# Substitutions in a minibinder against an L,D-transpeptidase

A binder at this site faces strands and loops where aromatic and aliphatic side chains lie among charged groups. The chemical problem is to cover nonpolar surface without depriving those charges of water or a partner. The target was an L,D-transpeptidase from Negativicutes, possibly a single domain of it, and the binder was a helical 72-residue minibinder.

Target: MHGSIIQKQSTVCEPVYAQTAAVHGHQDWGTTYIEVSLKDQQLWLYKDGQCLLQSYLVSGNPTRKHGTPKGIYGLTYKTRNATLSGQGYDSKVKYWMPFNCNVGLHDAPWRSSFGGQIYKSNGSHGCLNLPPANAAKIYKNVDKNTPVIIY

Starting binder: YEDYSPKVIAKYFRRFAKMQKQHQKNMKRLKKAGDEAGMAAAEALFKQQLRELFESFERDNRREMRRERRRQ

All structures and effects on binding were computed, not measured. Each round substituted binder residues in the parent sequence, the best design up to then.

## Round 1: Tyr1Asp/Gln24Lys

The binder's N-terminal Tyr1 lay against target Leu38, Lys39, Pro62 and Tyr119 and hydrogen-bonded to backbone, while Gln24 grazed Trp29, Gly30 and Thr31. Predicted affinity decreased. Asp1 bonded to target Tyr119 and Lys120, but the binder shifted and its Glu58 lost a salt bridge to target Lys70, a possible cause.

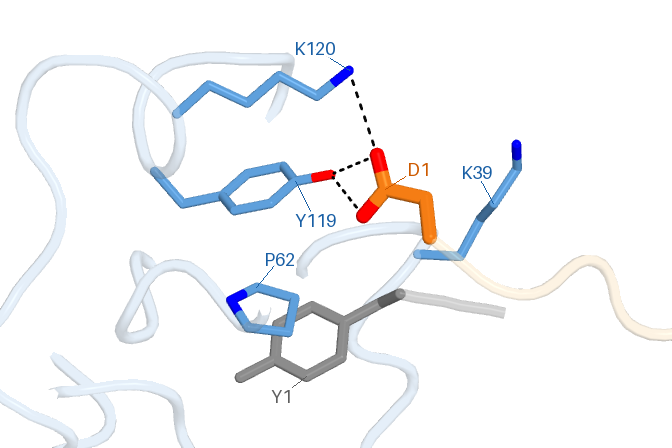
Tyr1Asp near target Lys39, Pro62, Tyr119 and Lys120, with the old side chain gray, the new one orange and target residues blue. The close-ups each come from a single predicted structure, whose polar contacts are dashed; some don't hold up in repeat predictions, and the text doesn't count them.

## Round 2: Lys47Asp/Phe54Tyr/Glu58Gln

In helix 2, Lys47 brushed target Asn145, Phe54 covered Lys70 through Ile72 and Ile149 through Tyr151, and Glu58 paired with Lys70. The variant scored far below the parent sequence and could not be placed reliably. A buried hydroxyl or the missing salt bridge could have been responsible.

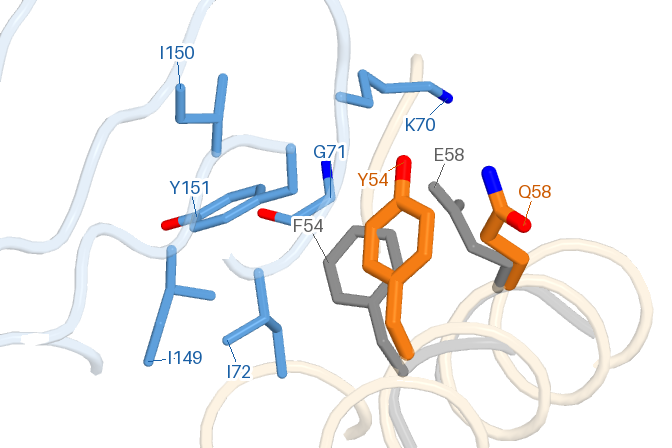
Phe54Tyr and Glu58Gln with target Lys70, Ile72, Ile149 and Tyr151.

## Round 3: Tyr1His/Pro6Val/Glu58Lys

Tyr1 and Glu58 held their starting contacts, and Pro6 had no steady partner. Computed binding fell sharply, leaving no trustworthy model of the complex. Repulsion between the new Lys58 and target Lys70 was plausible, though not isolated.

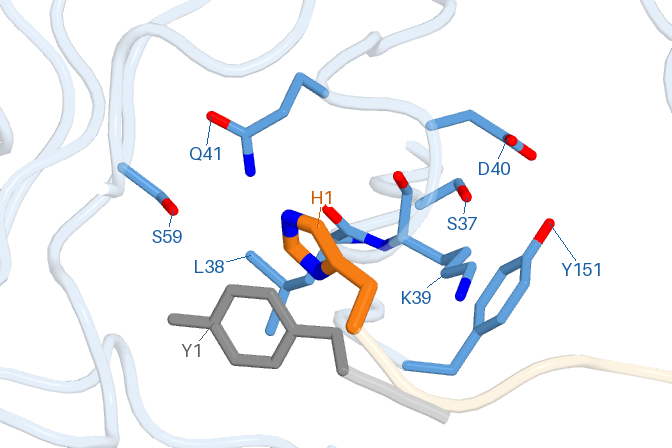
Tyr1His near target Leu38, Lys39 and Tyr151.

## Round 4: Glu2Asp

Glu2, in the N-terminal loop, formed a salt bridge with target Lys70. Predicted affinity was essentially unchanged. Asp2 kept the bridge as the binder shifted, suggesting that either acid could serve. The starting sequence remained the parent.

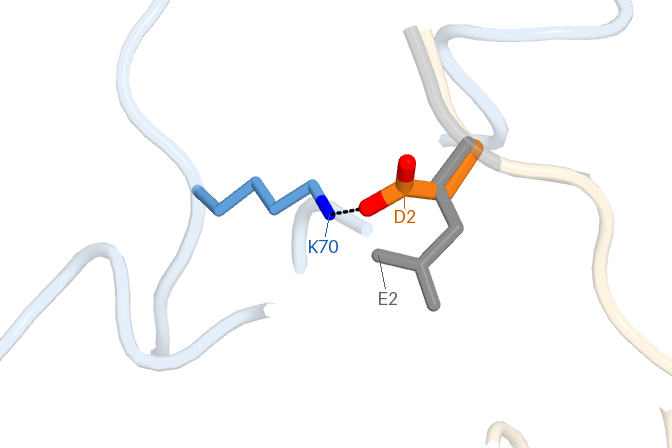
Glu2Asp beside target Lys70.

## Round 5: Phe13Ile/His23Phe

In helix 1, Phe13 rested on target Tyr33, Glu35, Ile149 and Tyr151, while His23 made no lasting contact. The pair was predicted to strengthen binding greatly and became the parent sequence. Ile13 kept those neighbors except Tyr151, and in the shifted complex binder Phe23 and Gln24 met target Trp29. Either the smaller side chain's fit or the added aromatic packing may have helped.

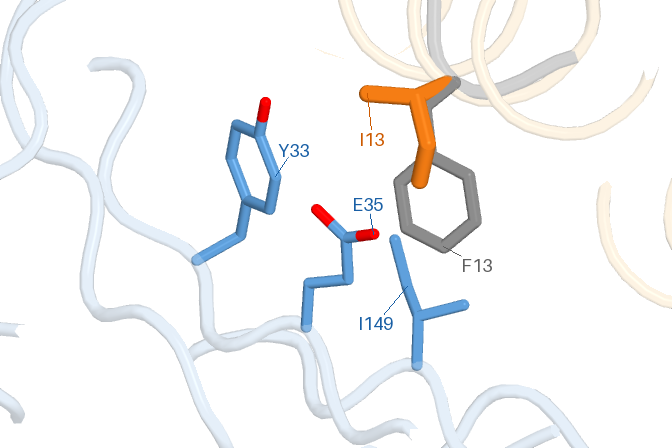
Phe13Ile with target Tyr33, Glu35 and Ile149.

## Round 6: Phe46Trp

Phe46, in helix 2, leaned on target Trp29. Computed binding went up, and Trp46 was carried forward. The contacts did not explain this: the new indole had no steady partner, and binder Phe16 lost target Ile72.

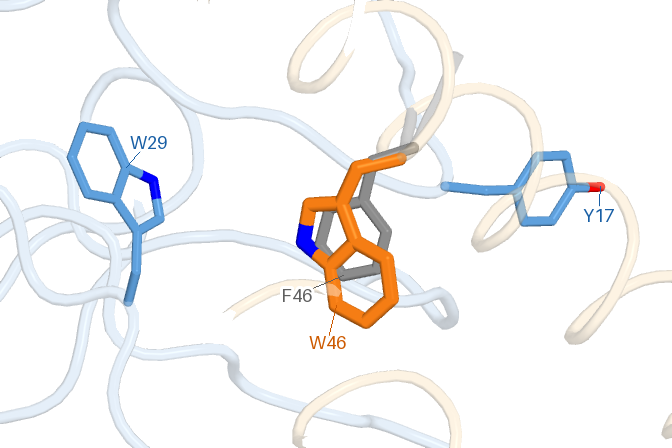
Phe46Trp with target Tyr17 and Trp29.

## Round 7: Phe57Ser

Phe57, further along helix 2, packed against target Tyr151. The substitution ranked far worse. Ser57 made no stable contact, and binder Tyr4 and Glu58 both lost their bonds to target Lys70. The aromatic ring probably steadied these neighboring polar interactions.

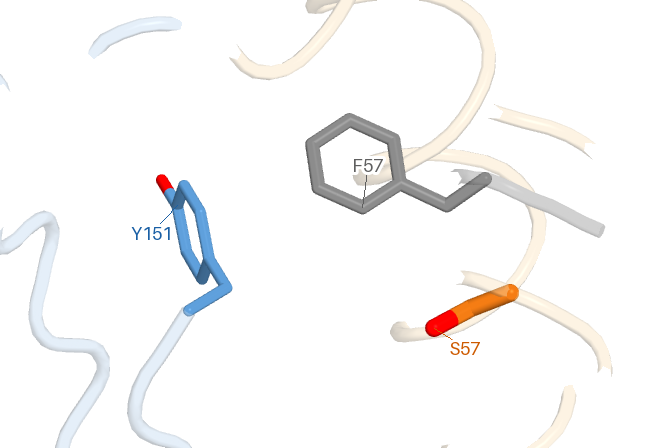
Phe57Ser beside target Tyr151.

## Round 8: Tyr12Thr/Lys21Arg/Lys47Asn

Tyr12 had no consistent partner, Lys21 skimmed target Thr31, and Lys47 now hydrogen-bonded to target Thr20. Predicted affinity dropped steeply, and the binder adopted a different orientation. Thr12 only grazed target Ile72 and Ile149, while Arg21 and Asn47 held nothing. No single substitution could be blamed.

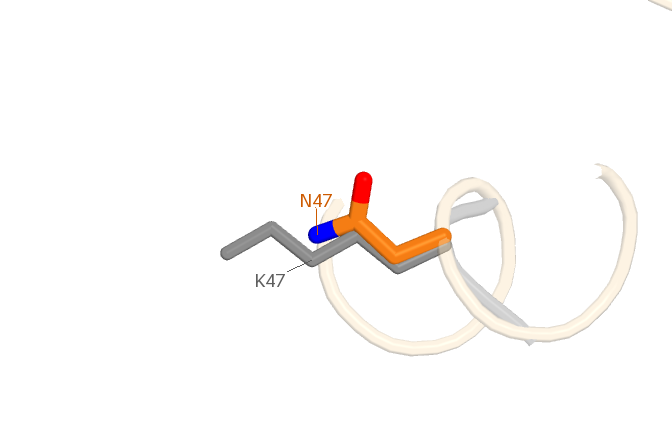
Lys47Asn, with no target residue near enough to draw.

## Round 9: Phe54Gln

Phe54 now spanned target Tyr17, Lys70, Gly71, Ile72, Ile150 and Tyr151. Glutamine was predicted to weaken binding. It retained only Gly71, so a flexible amide apparently could not replace a broad nonpolar ring on this patch.

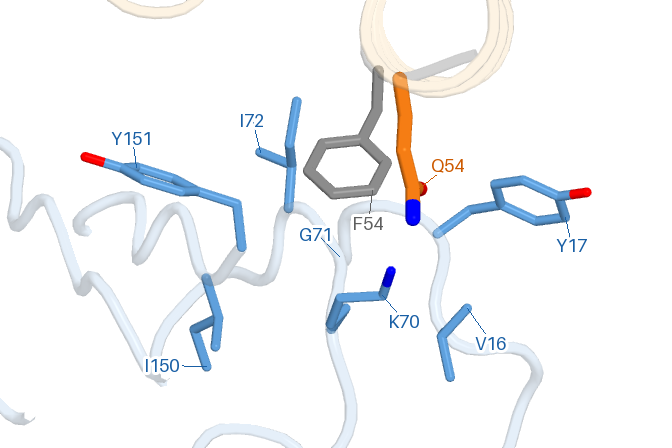
Phe54Gln among target Tyr17, Lys70, Gly71, Ile72, Ile150 and Tyr151.

## Round 10: Glu58Val

Glu58 still paired with target Lys70. The variant scored far below the parent sequence. Val58 found no partner, binder Tyr4 lost its hydrogen bond to Lys70, and binder Met27 left target Trp29. Losing the acid probably mattered, consistent with rounds 2 and 3, although valine also suits helices poorly.

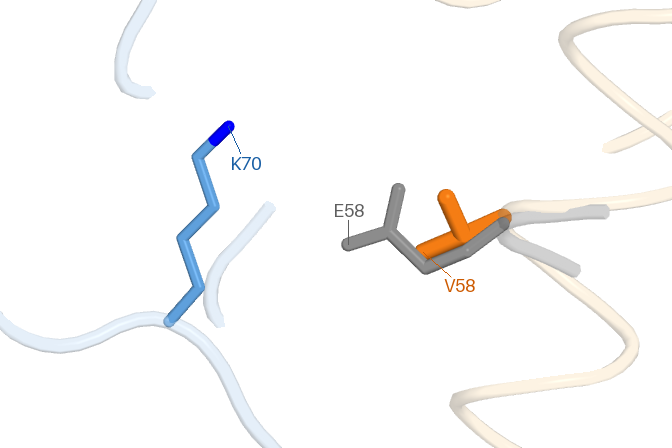
Glu58Val beside target Lys70.

## Round 11: Ile9Glu

Ile9, early in helix 1, sat against target Tyr151. Computed binding went down drastically, and the binder's placement became uncertain. A carboxylate would likely be costly to bury against that ring, particularly near target Glu35.

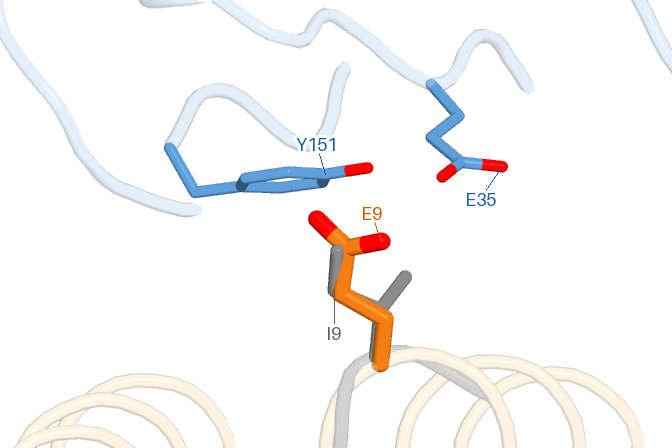
Ile9Glu near target Glu35 and Tyr151.

## Round 12: Phe16Leu/Gln20Thr/Lys21Arg

Along helix 1, Phe16 contacted target Tyr33, Pro147 and Ile149, Gln20 hydrogen-bonded to the backbone of Gly30 and Thr32, and Lys21 skimmed Thr31. Predicted affinity increased, giving a new parent sequence.

Leu16 fitted against target Ile72, Pro147 and Ile149, binder Thr20 met Pro147, and Arg21 hydrogen-bonded to the Trp29 backbone. As the binder shifted, its Arg14 and Ala17 reached target Trp29, its Phe23 moved to Asn145, and its Tyr1 lost its backbone hydrogen bonds. Smaller side chains may have seated the helix better, but their contribution could not be separated from that of Arg21.

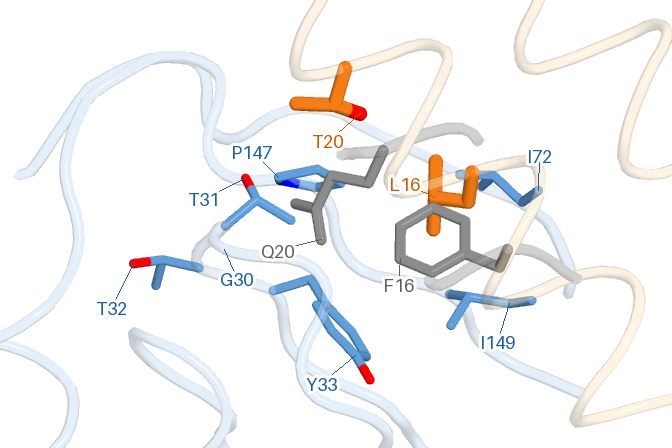
Phe16Leu and Gln20Thr with target Thr31, Tyr33, Ile72, Pro147 and Ile149.

## Round 13: Tyr1Asp/Lys32Ala/Lys47Asn

Tyr1 still lay against target Leu38, Lys39, Pro62 and Tyr119, Lys32 had no regular partner, and Lys47 brushed Asn145. The variant ranked about level and was not kept. Asp1 took over the salt bridge from binder Glu2 to target Lys70, and binder Glu43 gained a hydrogen bond to Asn145. These contacts may have offset the lost ring, unlike in round 1.

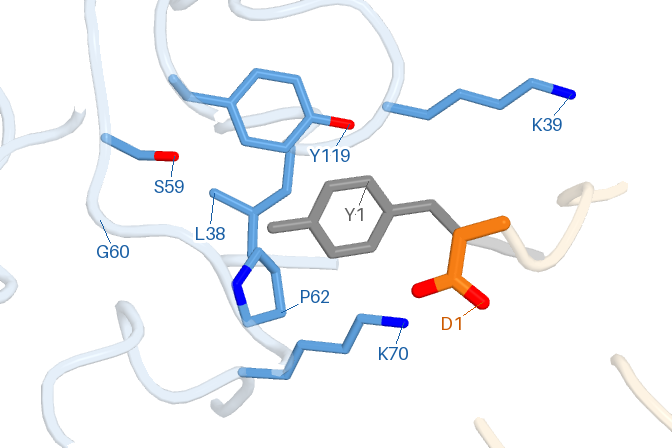
Tyr1Asp near target Leu38, Lys39, Pro62, Lys70 and Tyr119.

## Round 14: Gln48Arg

Gln48, in helix 2, made no sustained target contact. Computed binding held steady, and the parent sequence stayed. Arg48 also lacked a partner, so its charge presumably remained in solvent.

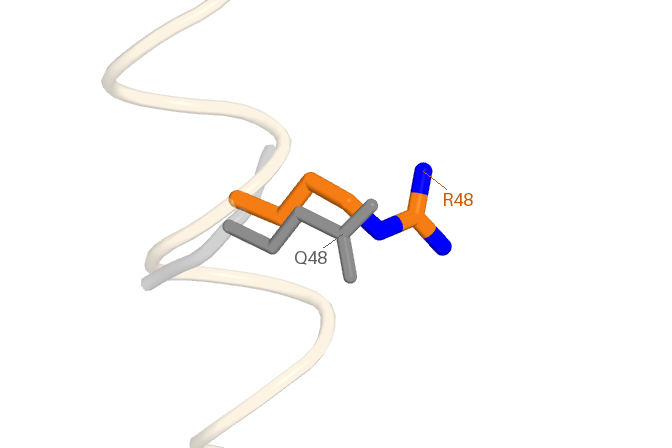
Gln48Arg, with no target residue within drawing range.

## Round 15: Gln24Lys

Gln24 lightly touched target Thr31. Predicted affinity hardly moved, and the substitution was set aside. Lys24 merely grazed target Asn145, suggesting a peripheral position and hinting that Tyr1Asp had driven the loss in round 1, albeit in another parent sequence.

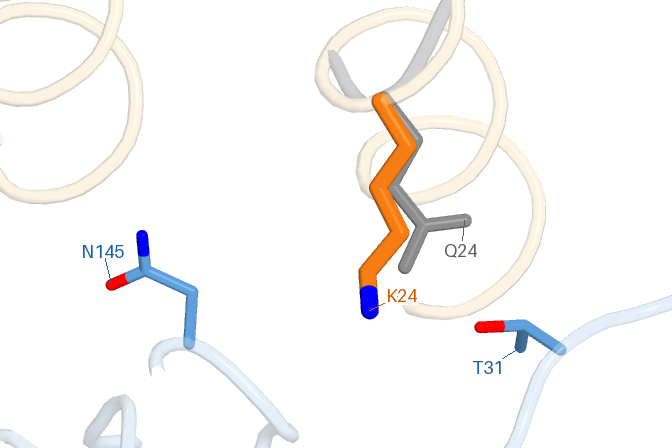
Gln24Lys with target Thr31 and Asn145.

## Round 16: Tyr12Thr

Tyr12 still lacked a steady partner. The variant scored about the same and was not retained. Thr12 likewise stayed off the target. Every substitution from round 8 had now been tolerated elsewhere, so that loss probably depended on their combination or on the parent sequence.

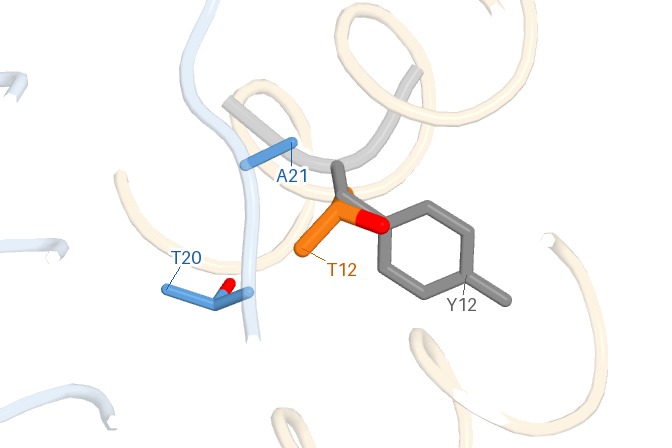
Tyr12Thr with target Thr20 and Ala21.

## The resulting design

The best design came from round 12 and carried Phe13Ile/Phe16Leu/Gln20Thr/Lys21Arg/His23Phe/Phe46Trp. It ranked far better than the start, with a confidently predicted interface in which binder Trp46 now contacted target Gly74, Asn145 and Pro147.

Final binder: YEDYSPKVIAKYIRRLAKMTRQFQKNMKRLKKAGDEAGMAAAEALWKQQLRELFESFERDNRREMRRERRRQ

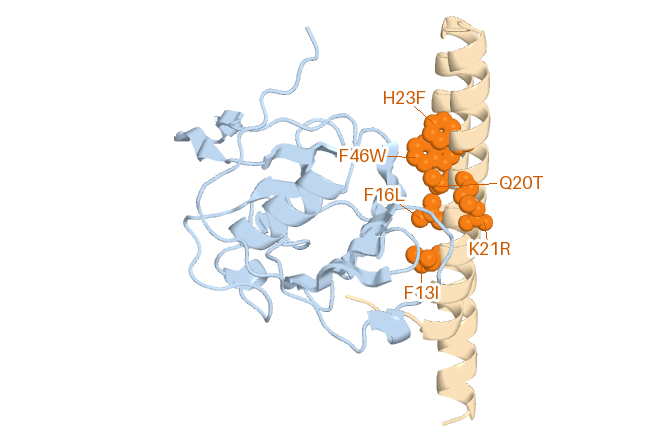
The final complex, with the target pale blue, the binder pale orange and substituted side chains as orange spheres.

## What this target wants

The predictions favored nonpolar coverage of the target's strands: binder Ile9 and Phe57 against Tyr151, and Phe54 across Lys70, Gly71, Ile72 and Tyr151. Tryptophan outranked phenylalanine at binder position 46. Ile13 and Leu16 on target Ile149, Thr20 on Pro147, Arg21 at the Trp29 backbone and Phe23 on Asn145 were favored in combinations, without individual credit.

Target Lys70 appeared to prefer acidic neighbors. Either acid served at binder position 2, and every variant lacking Glu58 ranked far worse, although its salt bridge was not among the final contacts. Binder positions 12, 24 and 48 tolerated single substitutions in the best design, while replacing Tyr1 never accompanied a gain. The predictions argued most clearly against polar or charged side chains at binder positions 9, 54 and 57, and against removing the acid at 58.